# Designing a minibinder against nitroreductase

The target is a nitroreductase from Actinomycetes.

Target sequence: MSDWNQQIIDEFRANGGDVRTNGFGRGLVLLHHRGARTGTERVSPVAGIRVDEDTWLAAASKGGAPDNPAWFHNLLAHPDVEIETPDDGTVPVRATQLVGAERDAAWARFTERSEGFRSYEQRTTRTIPVLQLTRRQA

Starting binder sequence: NKRKLTKEEINKLMDPMVPILDEAEKKGATDDEKMAIFLKELEELKKKRPDADFSKFKKIAMGYFIN

This is the structural model for those sequences.
């Protein structure tokens, strides 16, 4: 785990999800995910959009890199995970990949919130996947 | 004194860096090694544009490093 990611995680946990470093504010979730082949558990800070009481969105944008991030593949392989959230603490969720028009509508929420996501889209030829994270019953 | 770079300018400067970092990852680079590559490239950009203010560059570039 990089020093940078760990600094963000520590700040998130210390400040109730408010990350002042780089001005992320309350726009992150901490994604707990399991390696697709190894089973190794990891925690990654990712941009998350809460769409209702039970639903969050995460975009596998990776700054517009040519390849999808590892956490995208991990969530497809092991979709029942937890996220740490600013308002609701740790929430068990199930990841599903949005496709077609549902993916496009979800992606628009990211590009409407930040021009950076448009730059990511322009930088790559891959269609950036969007995962829906839906609260599971404990 | 120094001219602030716009978001658009920073994103254009990031365009060639992102695939370099991704290729390094495919060859086994750690997150620390990728950060070192990024910082080296940033120092080269600063040399080419000594009149530009790069204070917001890292913030905008972090979209790659936040997984």
């Amino acid at each position: 785990m990089s020093d940078w990611n760990q600094q963000i995680i520590d700040e998130f946990r210390a400040n109730g999800g408010d990350v002042r470093t780089n001005g992320f504010g309350r726009g992150l979730v901490l994604l707990h995910h399991r390696g697709a082949r190894t089973g190794t558990e990891r925690v990654s800070p990712v941009a998350g959009i809460r769409v209702d009481e039970d639903t969050w969105l995460a975009a596998a944008s990776k700054g517009g890199a040519p390849d999808n991030p590892a956490w995208f593949h991990n969530l497809l392989a092991h979709p029942d995970v937890e996220i740490e959230t600013p308002d609701d603490g740790t929430v068990p969720v199930r990841a599903t990949q949005l496709v077609g028009a549902e993916r496009d509508a979800a992606w628009a929420r990211f590009t409407e919130r930040s021009e950076g996501f448009r730059s990511y889209e322009q930088r790559t030829t891959r269609t950036i996947p969007v995962l829906q994270l839906t609260r599971r019953q404990a | 004194n120094k001219r602030k770079l716009t978001k658009e300018e920073i994103n254009k400067l990031m365009d060639p860096m992102v695939p370099i970092l991704d290729e390094a990852e495919k060859k086994g680079a750690t997150d620390d090694e990728k950060m070192a590559i990024f910082l080296k490239e940033l120092e080269e950009l600063k040399k080419k544009r000594p009149d530009a203010d790069f204070s917001k560059f890292k913030k905008i570039a972090m979209g790659y490093f936040i997984n």

All structures and binding outcomes described here are computed predictions, and none comes from an experiment.

## Helices 2 and 3 near the target's N-terminal region

Round 1. What happens when Asp31, in the binder's helix 2, is mutated to Tyr?

Result: Computed binding stays about the same. Asp31 rests against target Ser2, whereas Tyr lies against target Asp3 and hydrogen-bonds to the backbone of Trp4. The new contacts bring no clear benefit, so the starting design remains the template, the best design so far and the one that receives the next mutation.

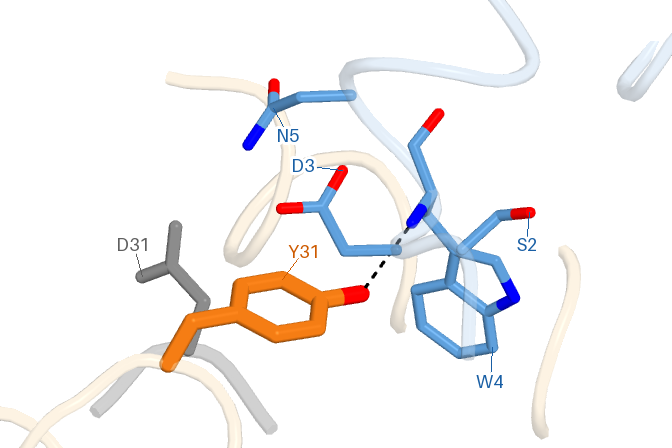
Asp31 to Tyr, with the old side chain in gray, the new one in orange, and target Ser2, Asp3, Trp4 and Asn5 in blue. Each close-up shows one of several predicted models, with close polar atoms joined by dashes; the text counts only contacts that most of the models share.

Round 2. How does the binder respond to Phe65 to Val, in helix 3?

Result: It is predicted to bind more weakly. Phe65 sits against target Trp4, and with Val the binder cannot be placed reliably on the target. A small, branched side chain probably cannot replace the broad contact between aromatic rings.

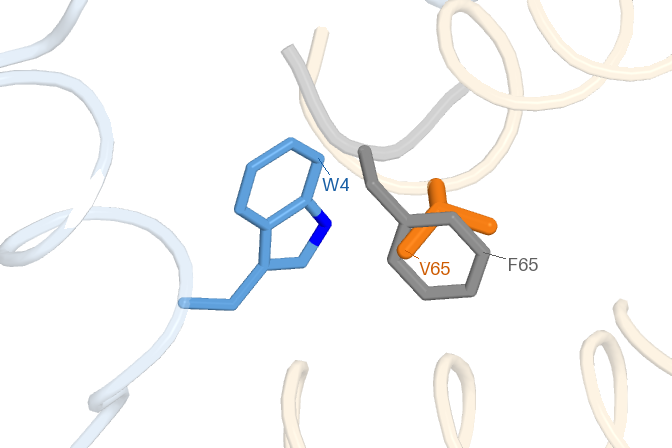
Phe65 to Val, shown with target Trp4.

Round 3. What does Lys59 to Arg, also in helix 3, do?

Result: The mutation is predicted to boost binding greatly, and Arg59 enters the template. Lys59 leans on target Asn22, while Arg only grazes target Asn22 and Tyr120. Elsewhere, binder Met14 meets target Arg123, and binder Asp32 contacts target Asp3 and hydrogen-bonds to the backbone of Trp4. Binder Asp22 loses its links to target Lys62, Ala65 and the Asp67 backbone. The arginine's own contacts do not explain so large a gain, which may reflect a shift across the interface.

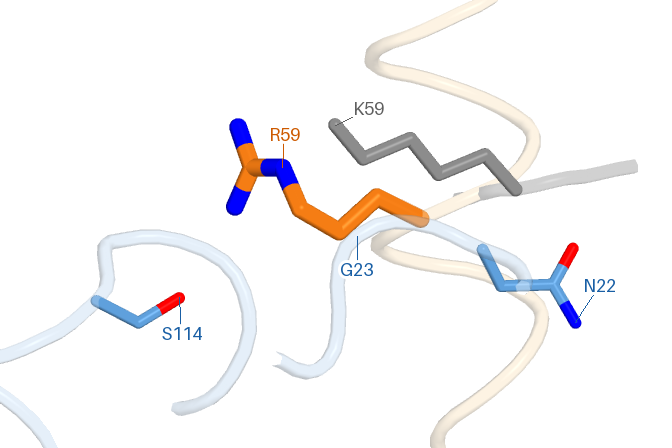
Lys59 to Arg, with target Asn22, Gly23 and Ser114.

## The middle of helix 1 and the binder's C-terminal tip

Round 4. What follows from Val18 to Met, in helix 1?

Result: Computed binding goes down. Val18 fits against target Ala65 and Arg123, but Met makes only glancing contact with target Gly63 and Arg123. Binder Ile66 also loses its backbone hydrogen bond to target Ala47. Both Val and Met are nonpolar, so the compact shape of Val seems to matter.

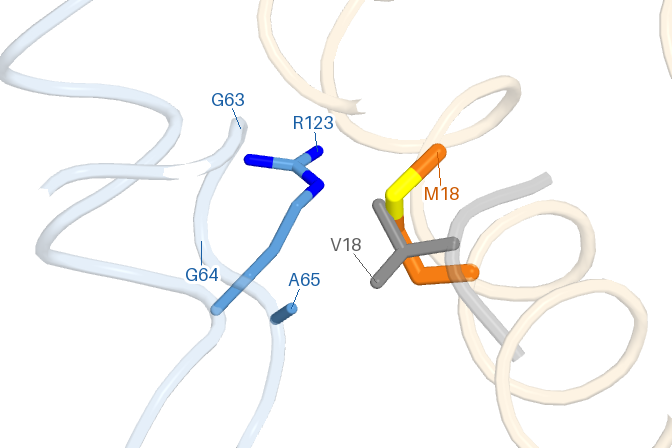
Val18 to Met, near target Gly63, Gly64, Ala65 and Arg123.

Round 5. How does Ile66 to Asn, at the end of helix 3, fare?

Result: The variant is predicted to bind far worse. Ile66 nestles against target Trp4 and Phe24 while its backbone pairs with that of target Ala47. With Asn, no dependable bound structure emerges. A polar amide is probably a poor partner for these aromatic rings.

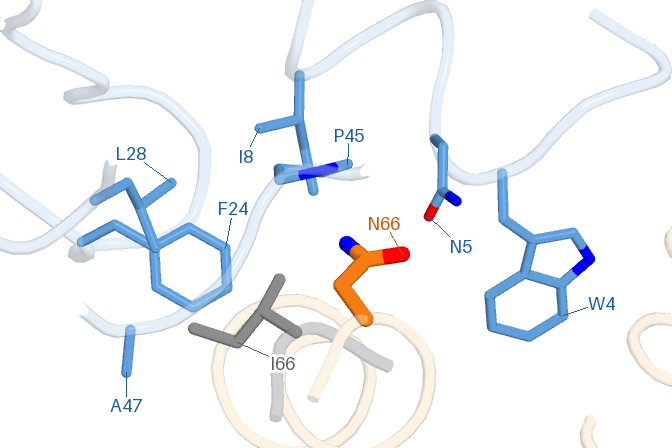
Ile66 to Asn, among target residues including Trp4, Phe24, Pro45 and Ala47.

Round 6. What about Val18 to Asn, back in helix 1?

Result: This mutation is predicted to diminish binding sharply. Asn merely brushes target Gly64 and Arg123, giving up the close fit of Val against target Ala65 and Arg123. Some contacts form elsewhere, but the salt bridge from binder Glu25 to target Lys62 disappears. Taken with the Met variant, this suggests that position 18 needs to be both compact and nonpolar.

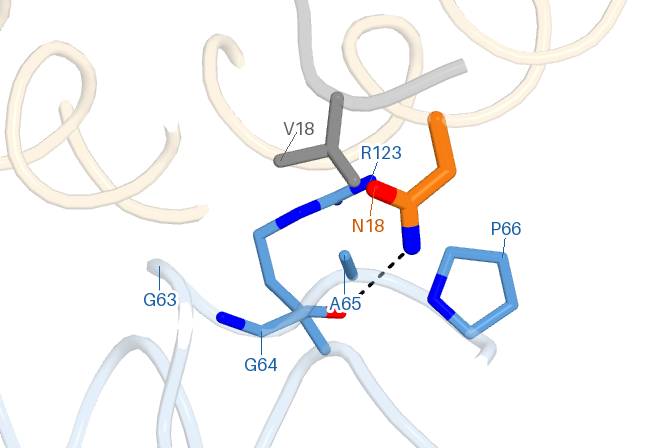
Val18 to Asn, with target Gly63, Gly64, Ala65, Pro66 and Arg123.

Round 7. What is the effect of Asn67 to Glu, at the binder's C-terminus?

Result: Computed binding goes down steeply. Asn67 hydrogen-bonds to target Ser61 and lies against Ser61 and Phe117, while its backbone bonds to target Trp71. Glu keeps only the backbone bond, and neighboring Ile66 loses its pairing with target Ala47. The site may have little tolerance for a longer, charged side chain.

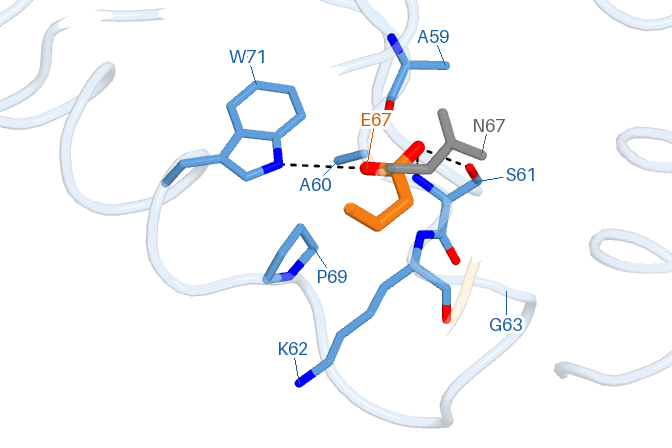
Asn67 to Glu, beside target Ala59 through Gly63, Pro69 and Trp71.

Round 8. What comes of Asp22 to Thr, in the binder's helix 1?

Result: The binder is predicted to bind more tightly, and Thr22 joins Arg59 in the template. Asp22 only skims target Lys62, Ala65 and Pro66, whereas Thr settles against Pro66. Binder Met62 also gains contact with target Trp4. The methyl group of Thr plausibly suits the nonpolar proline ring, and removing a negative charge near target Asp67 may help too.

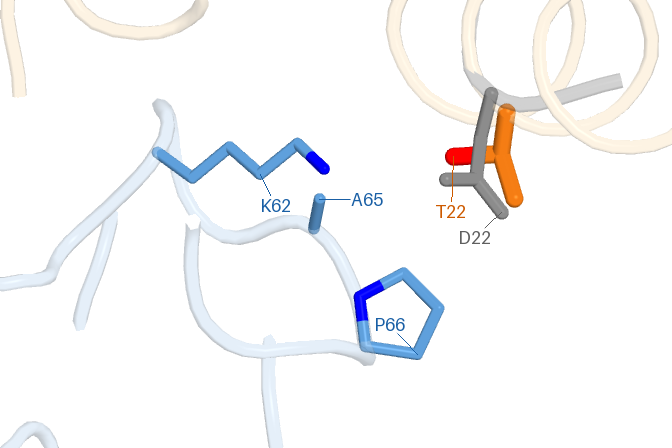
Asp22 to Thr, with target Lys62, Ala65 and Pro66.

## The end of helix 3 and the surface of helix 2

Round 9. How does Tyr64 to Trp, in helix 3, affect the design?

Result: It is predicted to bind much more weakly. Tyr64 lies along target Lys62 and Ala65, while Trp shifts to Ala65 and Pro66. Binder Val18 then loses target Ala65, and binder Thr22 loses target Pro66. The larger ring appears to compete with helix 1 for the same target loop.

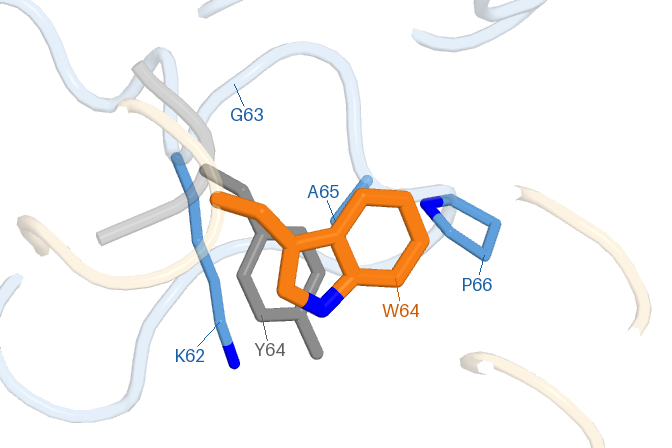
Tyr64 to Trp, alongside target Lys62, Gly63, Ala65 and Pro66.

Round 10. What happens with Ile66 to Trp?

Result: Computed binding falls a long way. Ile fits against target Trp4 and Phe24, but the Trp variant has no trustworthy placement. Since Trp is hydrophobic too, size and shape probably count here as well as polarity.

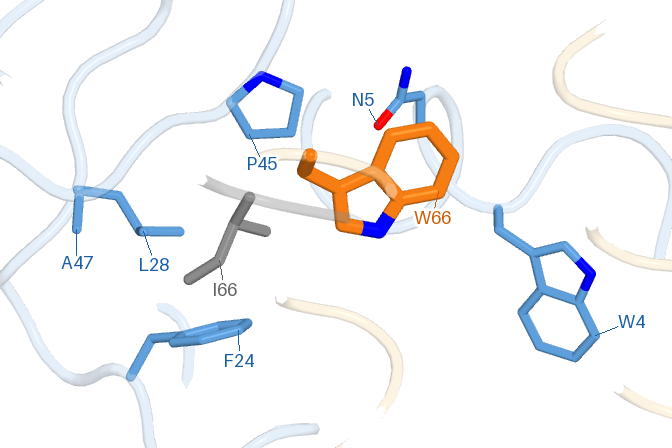
Ile66 to Trp, with target Trp4, Asn5, Phe24, Leu28, Pro45 and Ala47.

Round 11. And Tyr64 to Asn?

Result: A large drop in binding is predicted. The ring that lies along target Lys62 and Ala65 is gone, and the bound arrangement becomes uncertain. Asn may be too small and polar to cover this loop, just as Trp may be too bulky to share it.

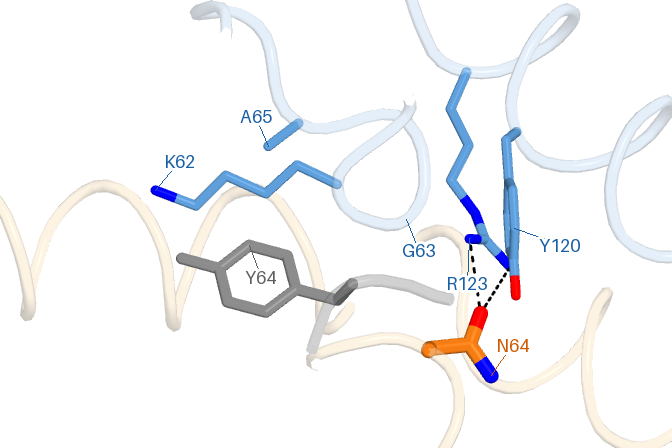
Tyr64 to Asn, near target Lys62, Gly63, Ala65, Tyr120 and Arg123.

Round 12. What does Ala36 to Leu, in helix 2, do?

Result: Predicted binding is essentially unchanged, and the template keeps Ala. Ala36 has no consistent contact with the target. Leu reaches target Met1, while binder Lys7 loses its salt bridge to target Glu115. Chain ends are often mobile, so touching Met1 may be worth little.

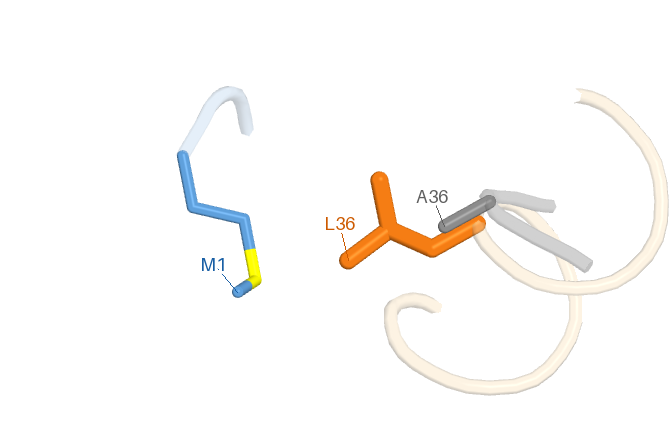
Ala36 to Leu, shown with target Met1.

Round 13. How does Ile66 to Ala turn out?

Result: The variant is predicted to bind far more weakly. A methyl group probably cannot fill the space Ile occupies against target Trp4 and Phe24, though the modelled complex is too uncertain to show this. Polar, larger and smaller replacements all fall well short of Ile, which points to a close hydrophobic fit.

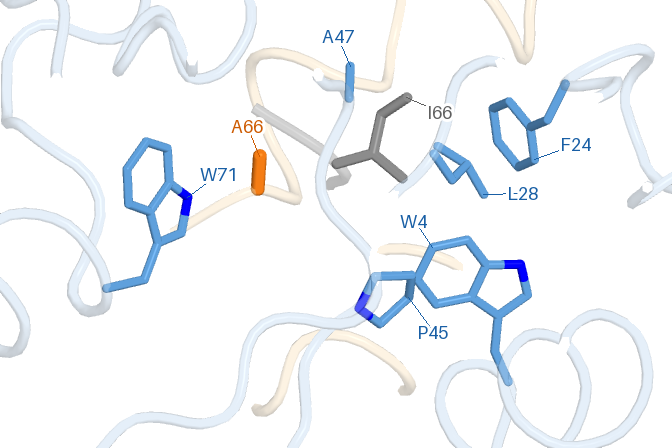
Ile66 to Ala, with the variant overlaid on the earlier design's pose, among target Trp4, Phe24, Leu28, Pro45, Ala47 and Trp71.

## Polar side chains of helix 1 and the backbone of helix 3

Round 14. What follows from Glu25 to Lys, in helix 1?

Result: The mutation is predicted to diminish binding greatly. Glu25 forms a salt bridge with target Lys62, and the Lys variant finds no well-defined position on the target. Reversing the charge likely turns an attraction into a repulsion.

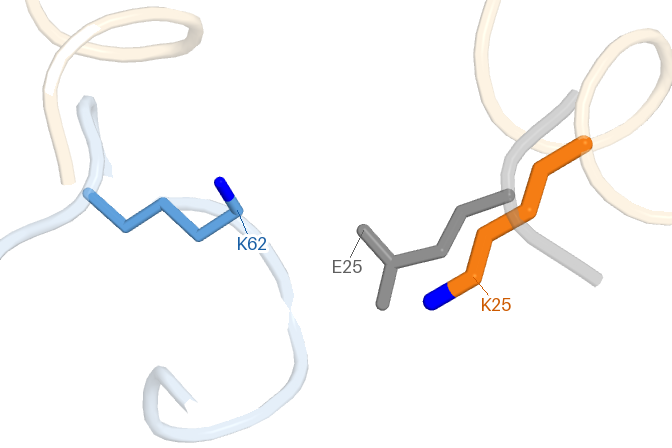
Glu25 to Lys, shown with target Lys62.

Round 15. What is the effect of Lys7 to Met, near the start of helix 1?

Result: Computed binding goes up, and Met7 is carried forward with Thr22 and Arg59. Lys7 both rests against target Glu115 and forms a salt bridge with it. Met keeps the contact without the charge. Binder Arg59 now lies against target Asn22, although binder Asn67 loses its close contact with target Ser61 and binder Glu25 approaches the like-charged target Asp67. These mixed changes do not clearly explain the gain, but they suggest that this salt bridge is dispensable.

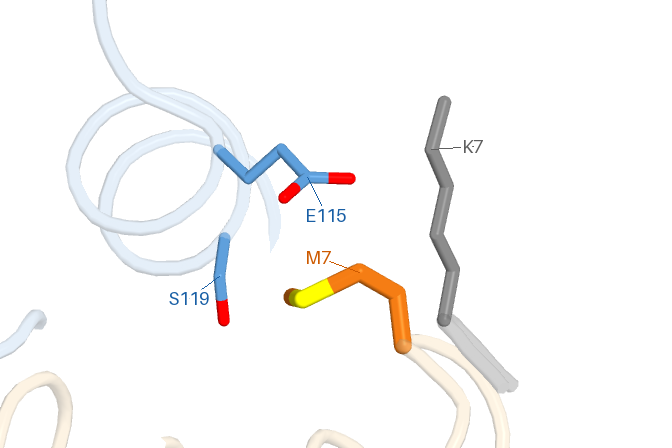
Lys7 to Met, with target Glu115 and Ser119.

Round 16. How does the binder respond to Asn11 to Glu, a turn further along helix 1?

Result: It is predicted to bind much worse. Glu keeps the hydrogen bond that Asn makes to target Ser119 and adds a backbone hydrogen bond to target Arg123. However, binder Val18 loses target Ala65, binder Ile66 loses target Trp4 and Ala47, and binder Lys34 comes near the like-charged target Lys62. The local gain seems to be outweighed by a poorer fit elsewhere.

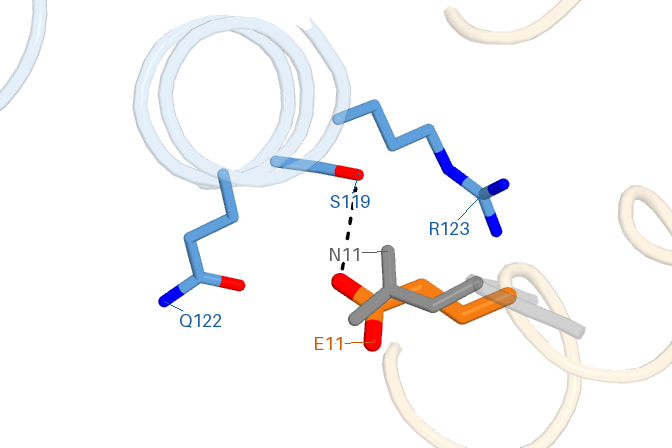
Asn11 to Glu, beside target Ser119, Gln122 and Arg123.

Round 17. What comes of Gly63 to Tyr, in the binder's helix 3?

Result: Computed binding goes down sharply. Binder Gly63 makes a backbone hydrogen bond with the target's own Gly63. Tyr preserves it and adds contacts with target Phe24, Ala47, Phe117 and Tyr120. Yet binder Met62 loses target Phe24, and binder Val18 loses target Ala65. The ring may act as a wedge that displaces well-fitted residues, so added contact need not mean tighter predicted binding.

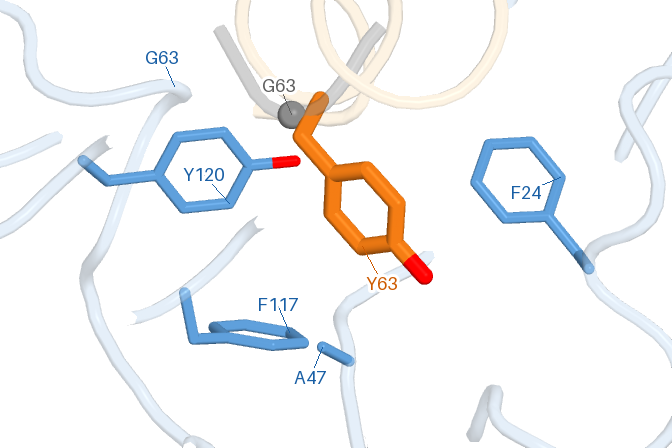
Binder Gly63 to Tyr, among target Phe24, Ala47, Gly63, Phe117 and Tyr120.

## The whole interface

The best design carries Lys7 to Met, Asp22 to Thr and Lys59 to Arg. It is predicted to bind far better than the starting design, and its interface is modelled with confidence.

Final binder sequence: NKRKLTMEEINKLMDPMVPILTEAEKKGATDDEKMAIFLKELEELKKKRPDADFSKFKRIAMGYFIN

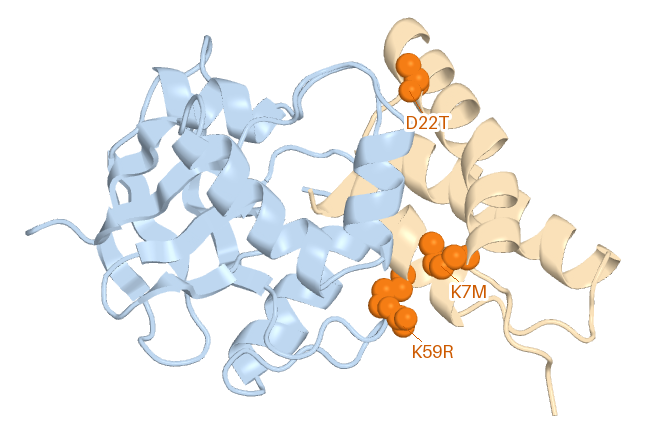
The final complex, with the target in pale blue, the binder in pale orange, and side chains that differ from the start as orange spheres.

The predictions favor a closely fitted, largely hydrophobic end to helix 3. They prefer Ile66 against target Trp4, Phe24 and Pro45, Phe65 against target Trp4, and Tyr64 along target Lys62 and Ala65. On either side, they favor tiny Gly at binder position 63 and neutral Asn at 67. Backbone hydrogen bonds to target Gly63, Ala47 and Trp71 accompany this fit.

Along helix 1, they favor compact Val18 against target Ala65 and Arg123, Thr22 against target Pro66, neutral Asn11 at target Ser119, and acidic Glu25 opposite target Lys62. Met at position 7 and Arg at position 59 in helix 3 are both preferred to Lys, for reasons the contacts leave unclear.

Extra bulk at binder positions 31 and 36 brings no clear predicted benefit. The changes to avoid, according to the predictions, are shrinking the side chains at 64 to 66, enlarging those at 18, 63, 64 or 66, making 18 or 66 polar, placing Glu at 11 or 67, and reversing the charge at 25.